A binder for this site faces a mixed surface: oily side chains that need shielding from water lie among charged groups and backbone atoms that need polar partners. The target is a bacterial C_GCAxxG_C_C family protein, possibly just one domain of it, and the binder is an 83-residue minibinder. All structures and binding effects here are computed, not measured.

Target sequence: MERREFLKSCSAGLALGAGALAANGVARAAEGKPELDADKLAKSAYEHFIPGGLTCCESVALAGCEALGVKSDLIPDITLGLAGGVGLQGQTCGSLTGAALVLSLGVAAQEKDYATKKKRTLQATARVYKQFEEQFGATNCRQLCGLDLTTPEGMQKLMGGVKKDVCSKFVDAAARTMTKELVGFQSAGAA

Starting binder: DLLYALRQVYEFIHFADFLKAEEMSFDMDVEDDGKKYKLHVKVTREGDSLVVELSWYNLDSDSDEPEEVERFTVPVSELPKLQ

The predicted pose of the binder on its target:
């Protein structure tokens, strides 16, 4: 199938309402307990984000949940409101909010005491946030990418290159630092 | 790579509607069979529909003209089915 014939075929299916053309490039998590590896999670998040076409929060959350073996019909849908720095408002980067959700799930899987779970989750999330801020100089989407995603002009620039060339670096970095924290949870639990 | 391009086109159409744009466009690089293309995606609002124009430029060519132009129309009522 030639590239243009493929797009034309998909467009014709859209015009006829044949929504069976799946944007279902999301890999299903394998059964069993996957090994936590920063390179693998960063690659998984990137693949959800760029070839997969998902938002930054969805991408990080899916990569993390797949690595943790967490399956839920609510994932990644519960992340959608965090896209574009909370509803396109340019606030906290979705890479960071996705990491925060994954860290919460990672701690909850190993700790049942509420006070301890809350403390560990907040401390781990704060470390990821601070490392991200130190690396990139900001944490909000608008400062990080320089775009107002509530405008057609901002969206044009995002889709025209900034998503792939700029935002993908945030997805990669957040996935890596998130994974370092998740590995730390496993080591502490094994002790 | 064409699956990624399709997903980006669908996302762009949805945001053009959500943002109530009269016209939005962007370029993306698409590689197919080792050949490099620039795909220019243009969405224009016409009444209750969005007109989508795809212009394919061969980056390995000396030509400034598109190799192919495709056009289709998406009624706004049909957008929920675009996924």
């Amino acid at each position: 199938m030639e590239r243009r014939e493929f797009l034309k075929s998909c467009s014709a299916g859209l015009a006829l309402g044949a929504g069976a053309l799946a944007a279902n490039g999301v890999a299903r998590a394998a059964e069993g307990k996957p090994e936590l590896d920063a390179d693998k999670l960063a690659k998984s998040a990137y693949e959800h984000f760029i070839p997969g076409g998902l938002t930054c929060c969805e991408s990080v959350a899916l990569a993390g949940c797949e690595a943790l073996g967490v399956k839920s019909d609510l994932i990644p849908d519960i992340t959608l409101g965090l896209a574009g720095g909370v509803g396109l408002q340019g606030q906290t980067c979705g890479s960071l909010t996705g990491a925060a959700l994954v860290l919460s799930l990672g701690v909850a899987a190993q700790e049942k005491d509420y006070a301890t779970k809350k403390k560990r989750t907040l401390q781990a999330t704060a470390r990821v946030y601070k490392q991200f801020e130190e690396q990139f100089g900001a944490t909000n989407c608008r400062q990080l990418c320089g775009l107002d995603l509530t405008t057609p002009e901002g969206m044009q620039k995002l889709m025209g290159g900034v998503k792939k060339d700029v935002c993908s670096k945030f997805v990669d970095a957040a996935a890596r630092t998130m994974t370092k924290e998740l590995v730390g949870f496993q080591s502490a639990g094994a002790a | 790579d064409l699956l990624y391009a399709l997903r980006q086109v669908y996302e762009f159409i949805h945001f053009a509607d959500f943002l109530k744009a009269e016209e939005m466009s962007f370029d993306m690089d698409v590689e197919d069979d080792g050949k490099k293309y620039k795909l220019h995606v243009k969405v224009t609002r016409e009444g209750d529909s969005l007109v989508v124009e795809l212009s394919w430029y061969n980056l390995d060519s000396d030509s400034d003209e598109p190799e192919e132009v495709e056009r289709f129309t998406v009624p706004v009522s049909e957008l929920p089915k675009l996924q």

The binder's first helix runs from the target's N-terminal patch around Phe6, past Ile50 and Pro51, to the stretch from Thr150 to Gly160. The binder's strands add contacts at both ends. Each variant makes substitutions in the best design so far and is compared with it.

## Variant 1

Problem: Is predicted binding to the target worse or better with F15M and L19E?

Solution: Far worse, and the starting design stays. In the binder's helix, Phe15 lies against target Leu88 and Met155, and Leu19 against target Thr150 and Met155. The variant has no reliable pose, so its contacts are unknown. Burying glutamate's charge beside methionine may be costly, but losing the ring could also matter.

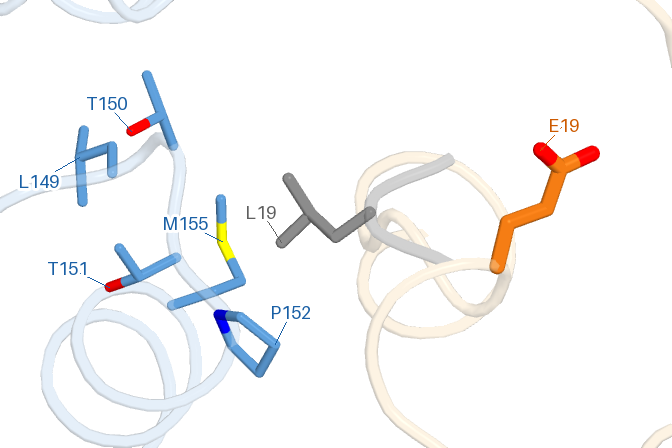
L19E laid onto the earlier pose near target Thr150, Pro152 and Met155, with the old side chain gray, the new one orange and target residues blue. Each close-up shows one of several predicted models, with close polar atoms joined by dashes; the text follows the consensus of the predictions, so the two can differ.

## Variant 2

Problem: Is predicted binding preserved, improved, or reduced following L6R and F15Y?

Solution: Improved, and both substitutions carry forward. In the helix, Leu6 touches target Phe6, Leu7 and Cys10, while Arg6 keeps only Phe6. Tyr15 holds target Met155 but releases Leu88. Binder Tyr4 gains a hydrogen bond to the backbone of target Ile50, and binder Arg7 loses one to target Pro51. These trades do not clearly explain the gain.

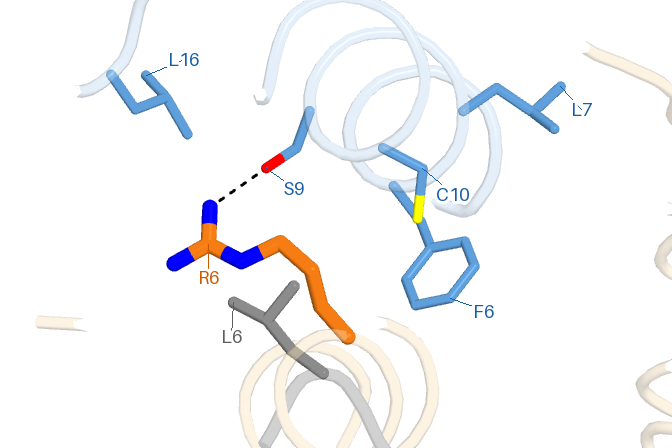
L6R beside target Phe6, Leu7 and Cys10.

## Variant 3

Problem: Will E11Q and D32S let the binder engage the target more strongly in the prediction?

Solution: No, about as strongly, so neither is kept. Both original acids only graze the target. Gln11 in the helix now hydrogen-bonds to the backbone of target Gly53, and Ser32 in the first strand to that of target Arg3. The pose shifts and binder Tyr4 loses its bond, so gains and losses may cancel.

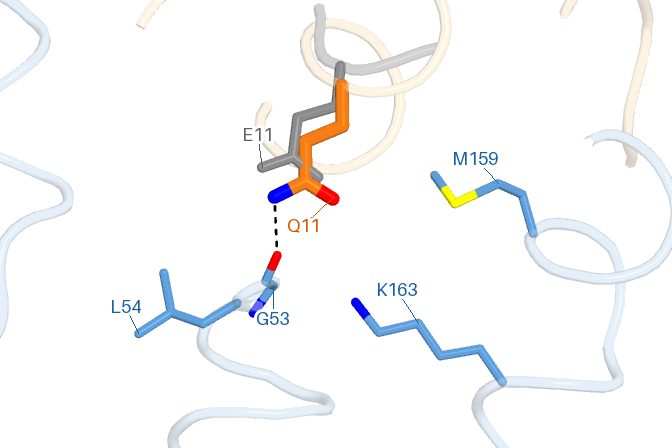
E11Q near target Gly53 and Met159.

## Variant 4

Problem: Is modelled binding worse or better with A5V and R7I?

Solution: Neither; essentially unchanged, and the pair is left behind. In the helix, Val5 loses alanine's contact with target Phe6. Arg7 merely brushes the target's Gly52 to Leu54, whereas Ile7 settles against target Leu21. One nonpolar contact seems to replace another.

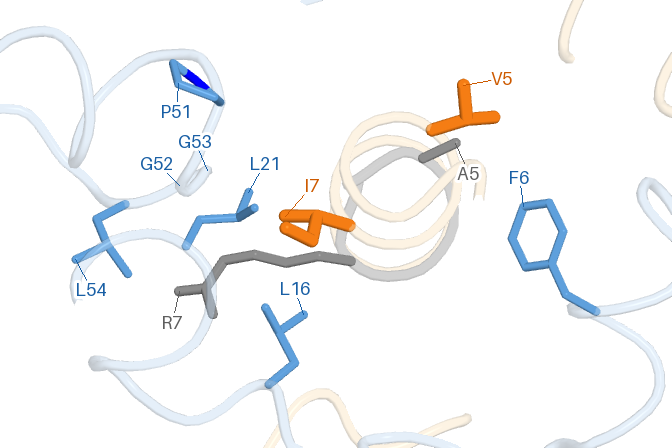
R7I and A5V among target Phe6, Leu21 and Gly52 to Leu54.

## Variant 5

Problem: Is computed binding preserved, improved, or reduced following A21V and F72W?

Solution: Reduced, so both are dropped. Val21, in a binder loop, touches target Pro152 as alanine does, but binder Leu19 loses that proline. In the fourth strand, Trp72 rests on target Leu7 where phenylalanine meets Cys10. Either larger side chain could be disturbing the fit.

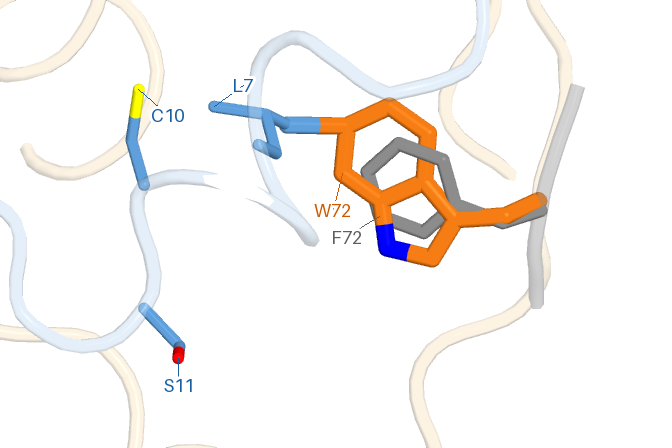
F72W beside target Leu7, Cys10 and Ser11.

## Variant 6

Problem: Will R6G and L39I let the binder engage the target more strongly in the model?

Solution: No, less strongly, and the pair is set aside. Ile39, in the second strand, makes fuller contact with target Phe6 than leucine does, but Gly6 all but loses arginine's hold on that ring. Glycine also tends to loosen helices, making it the likelier, though unproven, cause.

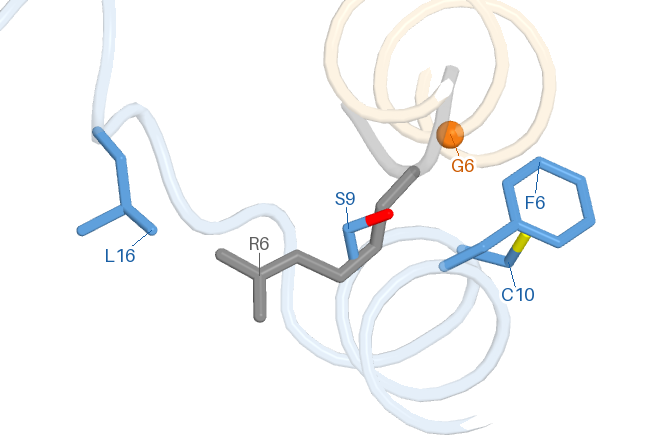
R6G near target Phe6, Ser9 and Cys10.

## Variant 7

Problem: Is predicted binding worse or better with E68D and E78D?

Solution: Neither; about the same, so both glutamates stay. In the fourth strand, the shorter Asp68 still forms a salt bridge with target Arg3. Loop residue 78 goes from no consistent contact to skimming target Leu14. Both charges survive, which fits the outcome.

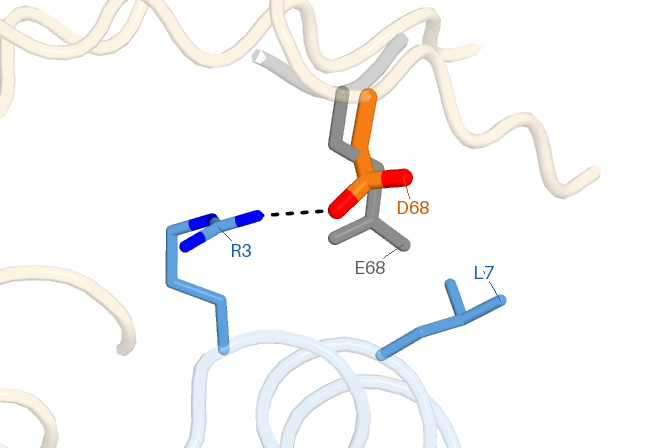
E68D beside target Arg3 and Leu7.

## Variant 8

Problem: Is modelled binding preserved, improved, or reduced following F26M and E68D?

Solution: Preserved, and neither is adopted. In the first strand, Met26 covers target Met159 and Gly160 as phenylalanine does, suggesting that a flexible nonpolar chain can stand in for the ring. This time Asp68 loses the salt bridge to target Arg3, so that pairing looks dispensable.

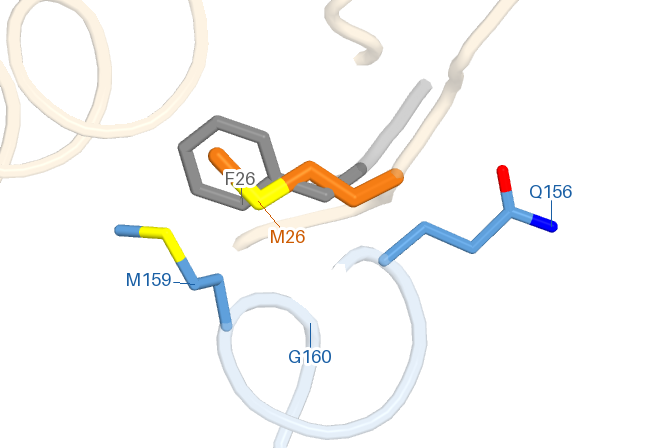
F26M against target Gln156, Met159 and Gly160.

## Variant 9

Problem: Will Q8R and E11A let the binder engage the target more strongly, as computed?

Solution: No, less strongly, so both are discarded. In the helix, Gln8 lies against target Met159, whereas Arg8 hydrogen-bonds to its backbone. Ala11 gives up glutamate's faint contacts with target Gly53 and Met159. The pose shifts and binder Tyr4 leaves target Ile50, so the new bond may not repay the lost packing.

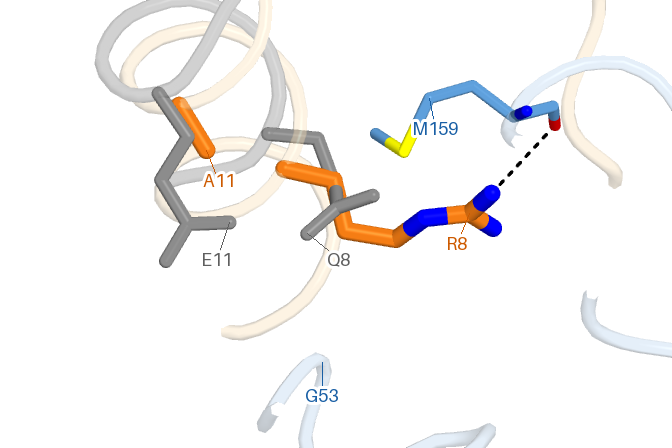
Q8R and E11A near target Gly53 and Met159.

## Variant 10

Problem: Is computed binding worse or better with A21L and P80M?

Solution: Far worse, and neither is kept. Both sit in binder loops, Ala21 against target Pro152 and Pro80 just within reach of target Gly13 and Leu14. No dependable pose emerges. A second setback with a larger residue 21 hints at limited room, although removing proline's rigidity could also hurt.

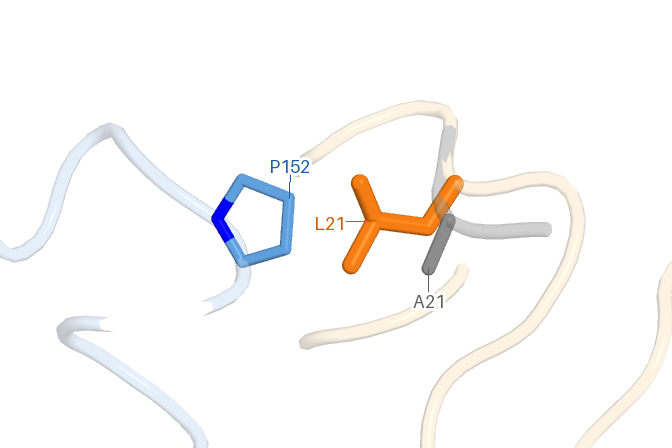
A21L beside target Pro152.

## Variant 11

Problem: Is predicted binding preserved, improved, or reduced following Y4V and A5V?

Solution: Preserved, with neither carried forward. In the helix, Val4 keeps target Pro51 but loses tyrosine's packing and hydrogen bond with target Ile50. Val5 again leaves target Phe6. Binder Leu3 reaches that ring and binder Arg7 bonds to the backbone of target Gly52, perhaps compensating. The Tyr4 bond appears inessential.

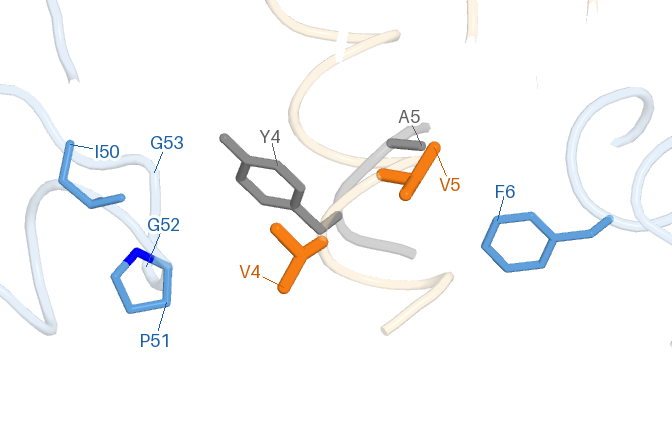
Y4V and A5V near target Phe6, Ile50 and Pro51.

## Variant 12

Problem: Will Q8N and Y37W let the binder engage the target more strongly in the prediction?

Solution: No, about as strongly, so the design stays as it is. Asn8 in the helix still touches target Met159, and Trp37 in the second strand still lies against target Arg3. An amide replaces an amide and a ring replaces a ring, plausibly doing the same jobs.

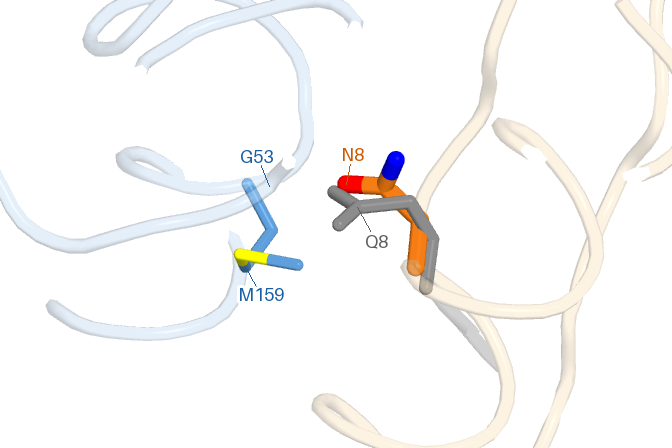
Q8N near target Gly53 and Met159.

## Variant 13

Problem: Is modelled binding worse or better with L3A and E78V?

Solution: Worse, and both are dropped. Early in the helix, Ala3 loses leucine's contact with target Met1, and binder Leu2 lets go too. Val78 only brushes target Leu14 from its loop. Binder Asp32 also comes close to target Glu2, a like charge. Lost packing and repulsion may both contribute.

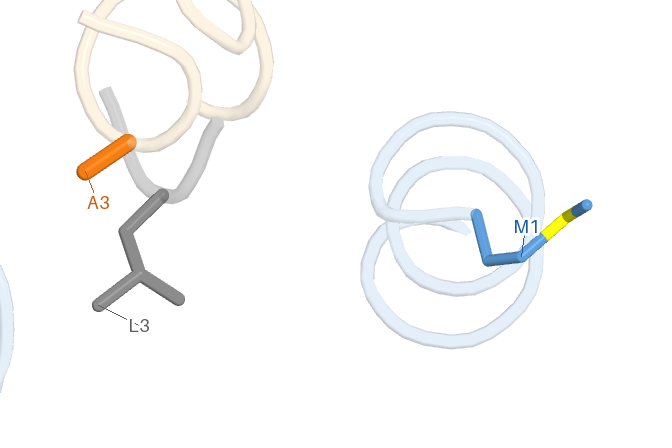
L3A beside target Met1.

## Variant 14

Problem: Is computed binding preserved, improved, or reduced following M24I and E70F?

Solution: Greatly reduced, so neither stays. In the first strand, Met24 spans target Pro152 and Met155, while the shorter, branched Ile24 reaches only the proline. Binder Phe12 also loses target Gln156. In the fourth strand, Phe70 keeps glutamate's contact with target Leu7 and adds Ser11. Thinner cover around target Met155 is a plausible cause, though the swap of charge for ring may share the blame.

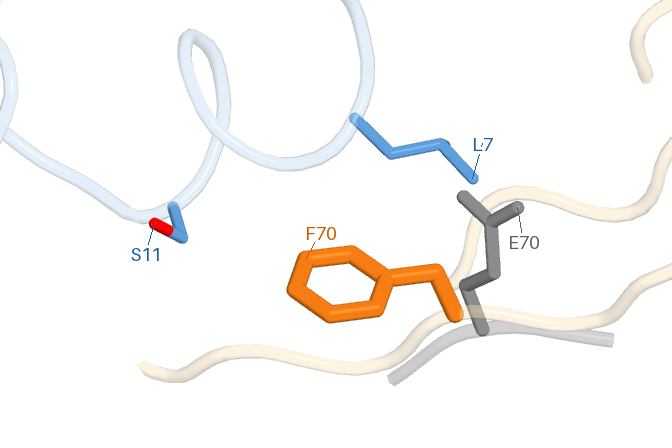
E70F beside target Leu7 and Ser11.

## Variant 15

Problem: Will L2Y and Y15K let the binder engage the target more strongly in the model?

Solution: No, less strongly, and both are set aside. In the helix, Tyr2 keeps leucine's contacts with target Met1, Glu2, Arg3 and Phe6. Lys15 still touches target Met155, but binder Leu19 loses target Pro152. A charged, flexible chain may suit this oily patch less than a ring, though the contacts do not settle it.

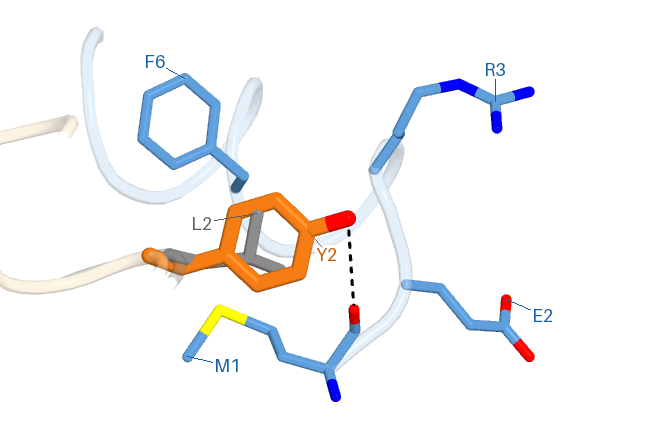
L2Y among target Met1, Glu2, Arg3 and Phe6.

## Variant 16

Problem: Is predicted binding worse or better with L19Y and S25Q?

Solution: Better, and both join the best design so far. Tyr19 keeps leucine's contacts with target Thr150, Pro152 and Met155, adds Thr151, and hydrogen-bonds to the backbone of target Leu149. Binder Tyr15 also reaches target Met159. In the first strand, Gln25 retains serine's main-chain hydrogen bond to target Gln156. Tyr19 is the likelier contributor, since a ring with a polar tip can serve both oily surface and exposed backbone.

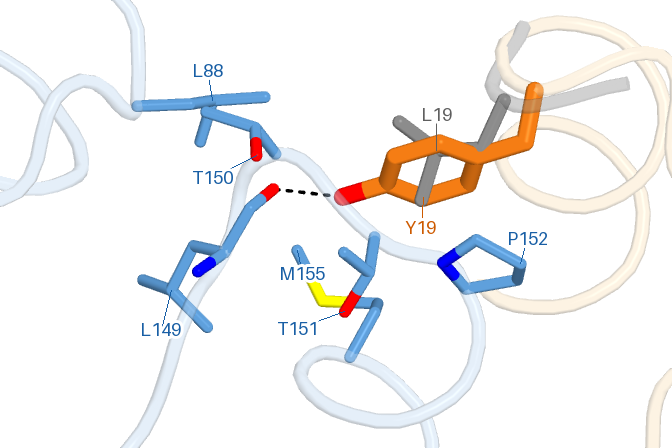
L19Y against target Leu149 to Pro152 and Met155.

## Variant 17

Problem: Is modelled binding preserved, improved, or reduced following R6K and Y19H?

Solution: Greatly reduced, so arginine and tyrosine remain. By now binder Arg6 touches target Phe6, Ser9, Cys10 and Leu16 and hydrogen-bonds to Ser9, whereas Lys6 keeps only Phe6. His19 retains tyrosine's contacts and adds a bond to the backbone of target Thr150. This points toward the loss of arginine's broad, hydrogen-bonding tip, although histidine's smaller, more polar ring may also cost something.

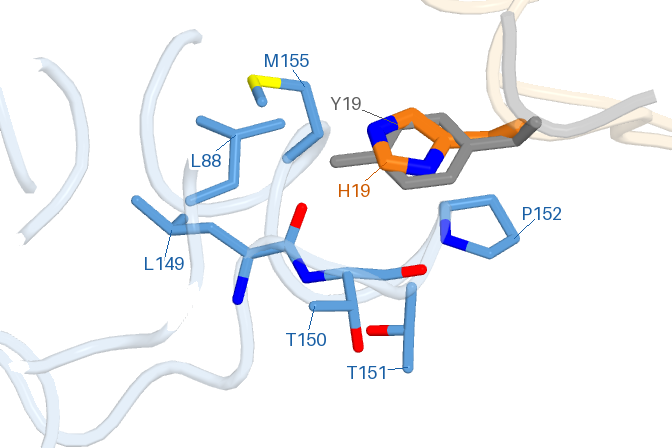
Y19H near target Leu149, Thr150, Pro152 and Met155.

## Variant 18

Problem: Will Y10I and L39I let the binder engage the target more strongly, as computed?

Solution: Yes, more strongly, and both are kept. In the helix, Tyr10 has no lasting target contact at this stage, while Ile10 fits against target Cys10, a good match for a compact nonpolar side chain. Residue 39 touches target Phe6 before and after. That favors Y10I as the explanation without isolating it. L39I also appears in the setback with R6G, so its own effect is uncertain.

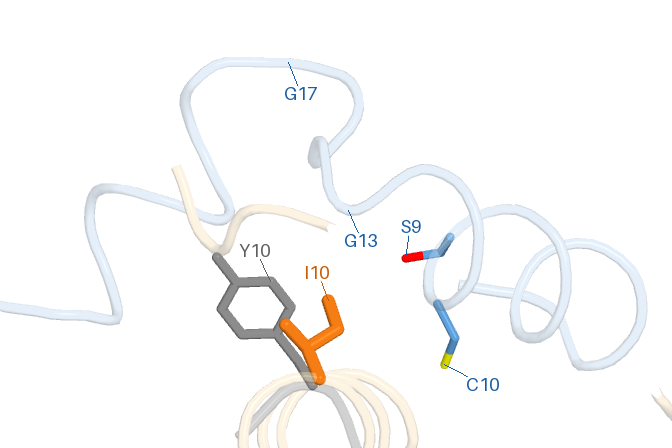
Y10I near target Ser9, Cys10 and Gly13.

## What this target wants

The best design overall carries L6R, Y10I, F15Y, L19Y, S25Q and L39I. Its predicted binding is far better than that of the starting design, and its interface is modelled with confidence.

Final binder: DLLYARRQVIEFIHYADFYKAEEMQFDMDVEDDGKKYKIHVKVTREGDSLVVELSWYNLDSDSDEPEEVERFTVPVSELPKLQ

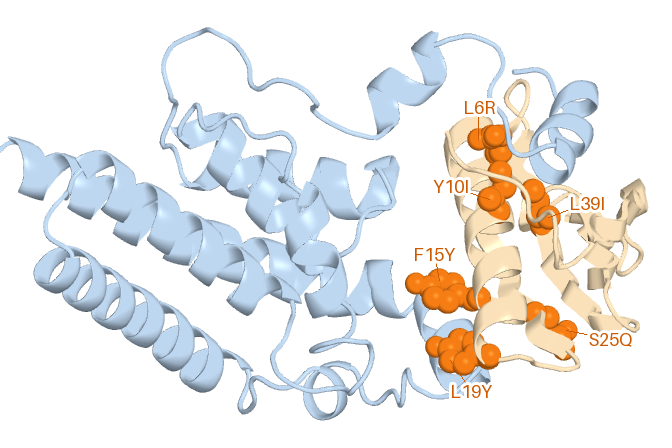
The final complex, with the target pale blue, the binder pale orange and the side chains that differ from the start as orange spheres.

The predictions favor a hold on two main patches. Around target Pro152, Met155 and Met159, they favor broad, uncharged cover from the binder: tyrosines at 15 and 19, the latter bonding to the target backbone, methionine at 24, a small alanine at 21, and phenylalanine or methionine at 26. Around target Met1, Phe6, Ser9 and Cys10, they favor binder leucines at 2 and 3, arginine at 6 for both packing and hydrogen bonds, and isoleucine at 10. An aromatic residue at binder position 37 and acids at 67 and 68 meet target Arg3, while positions 4, 5, 7 and 68 appear tolerant of the changes tried.

The predictions disfavor charge at binder positions 15 and 19, extra bulk at 21, isoleucine at 24, alanine at 3, and glycine or lysine at 6. Each warning is an inference from paired substitutions. An added hydrogen bond is no guarantee of better predicted binding, particularly when packing is lost in exchange.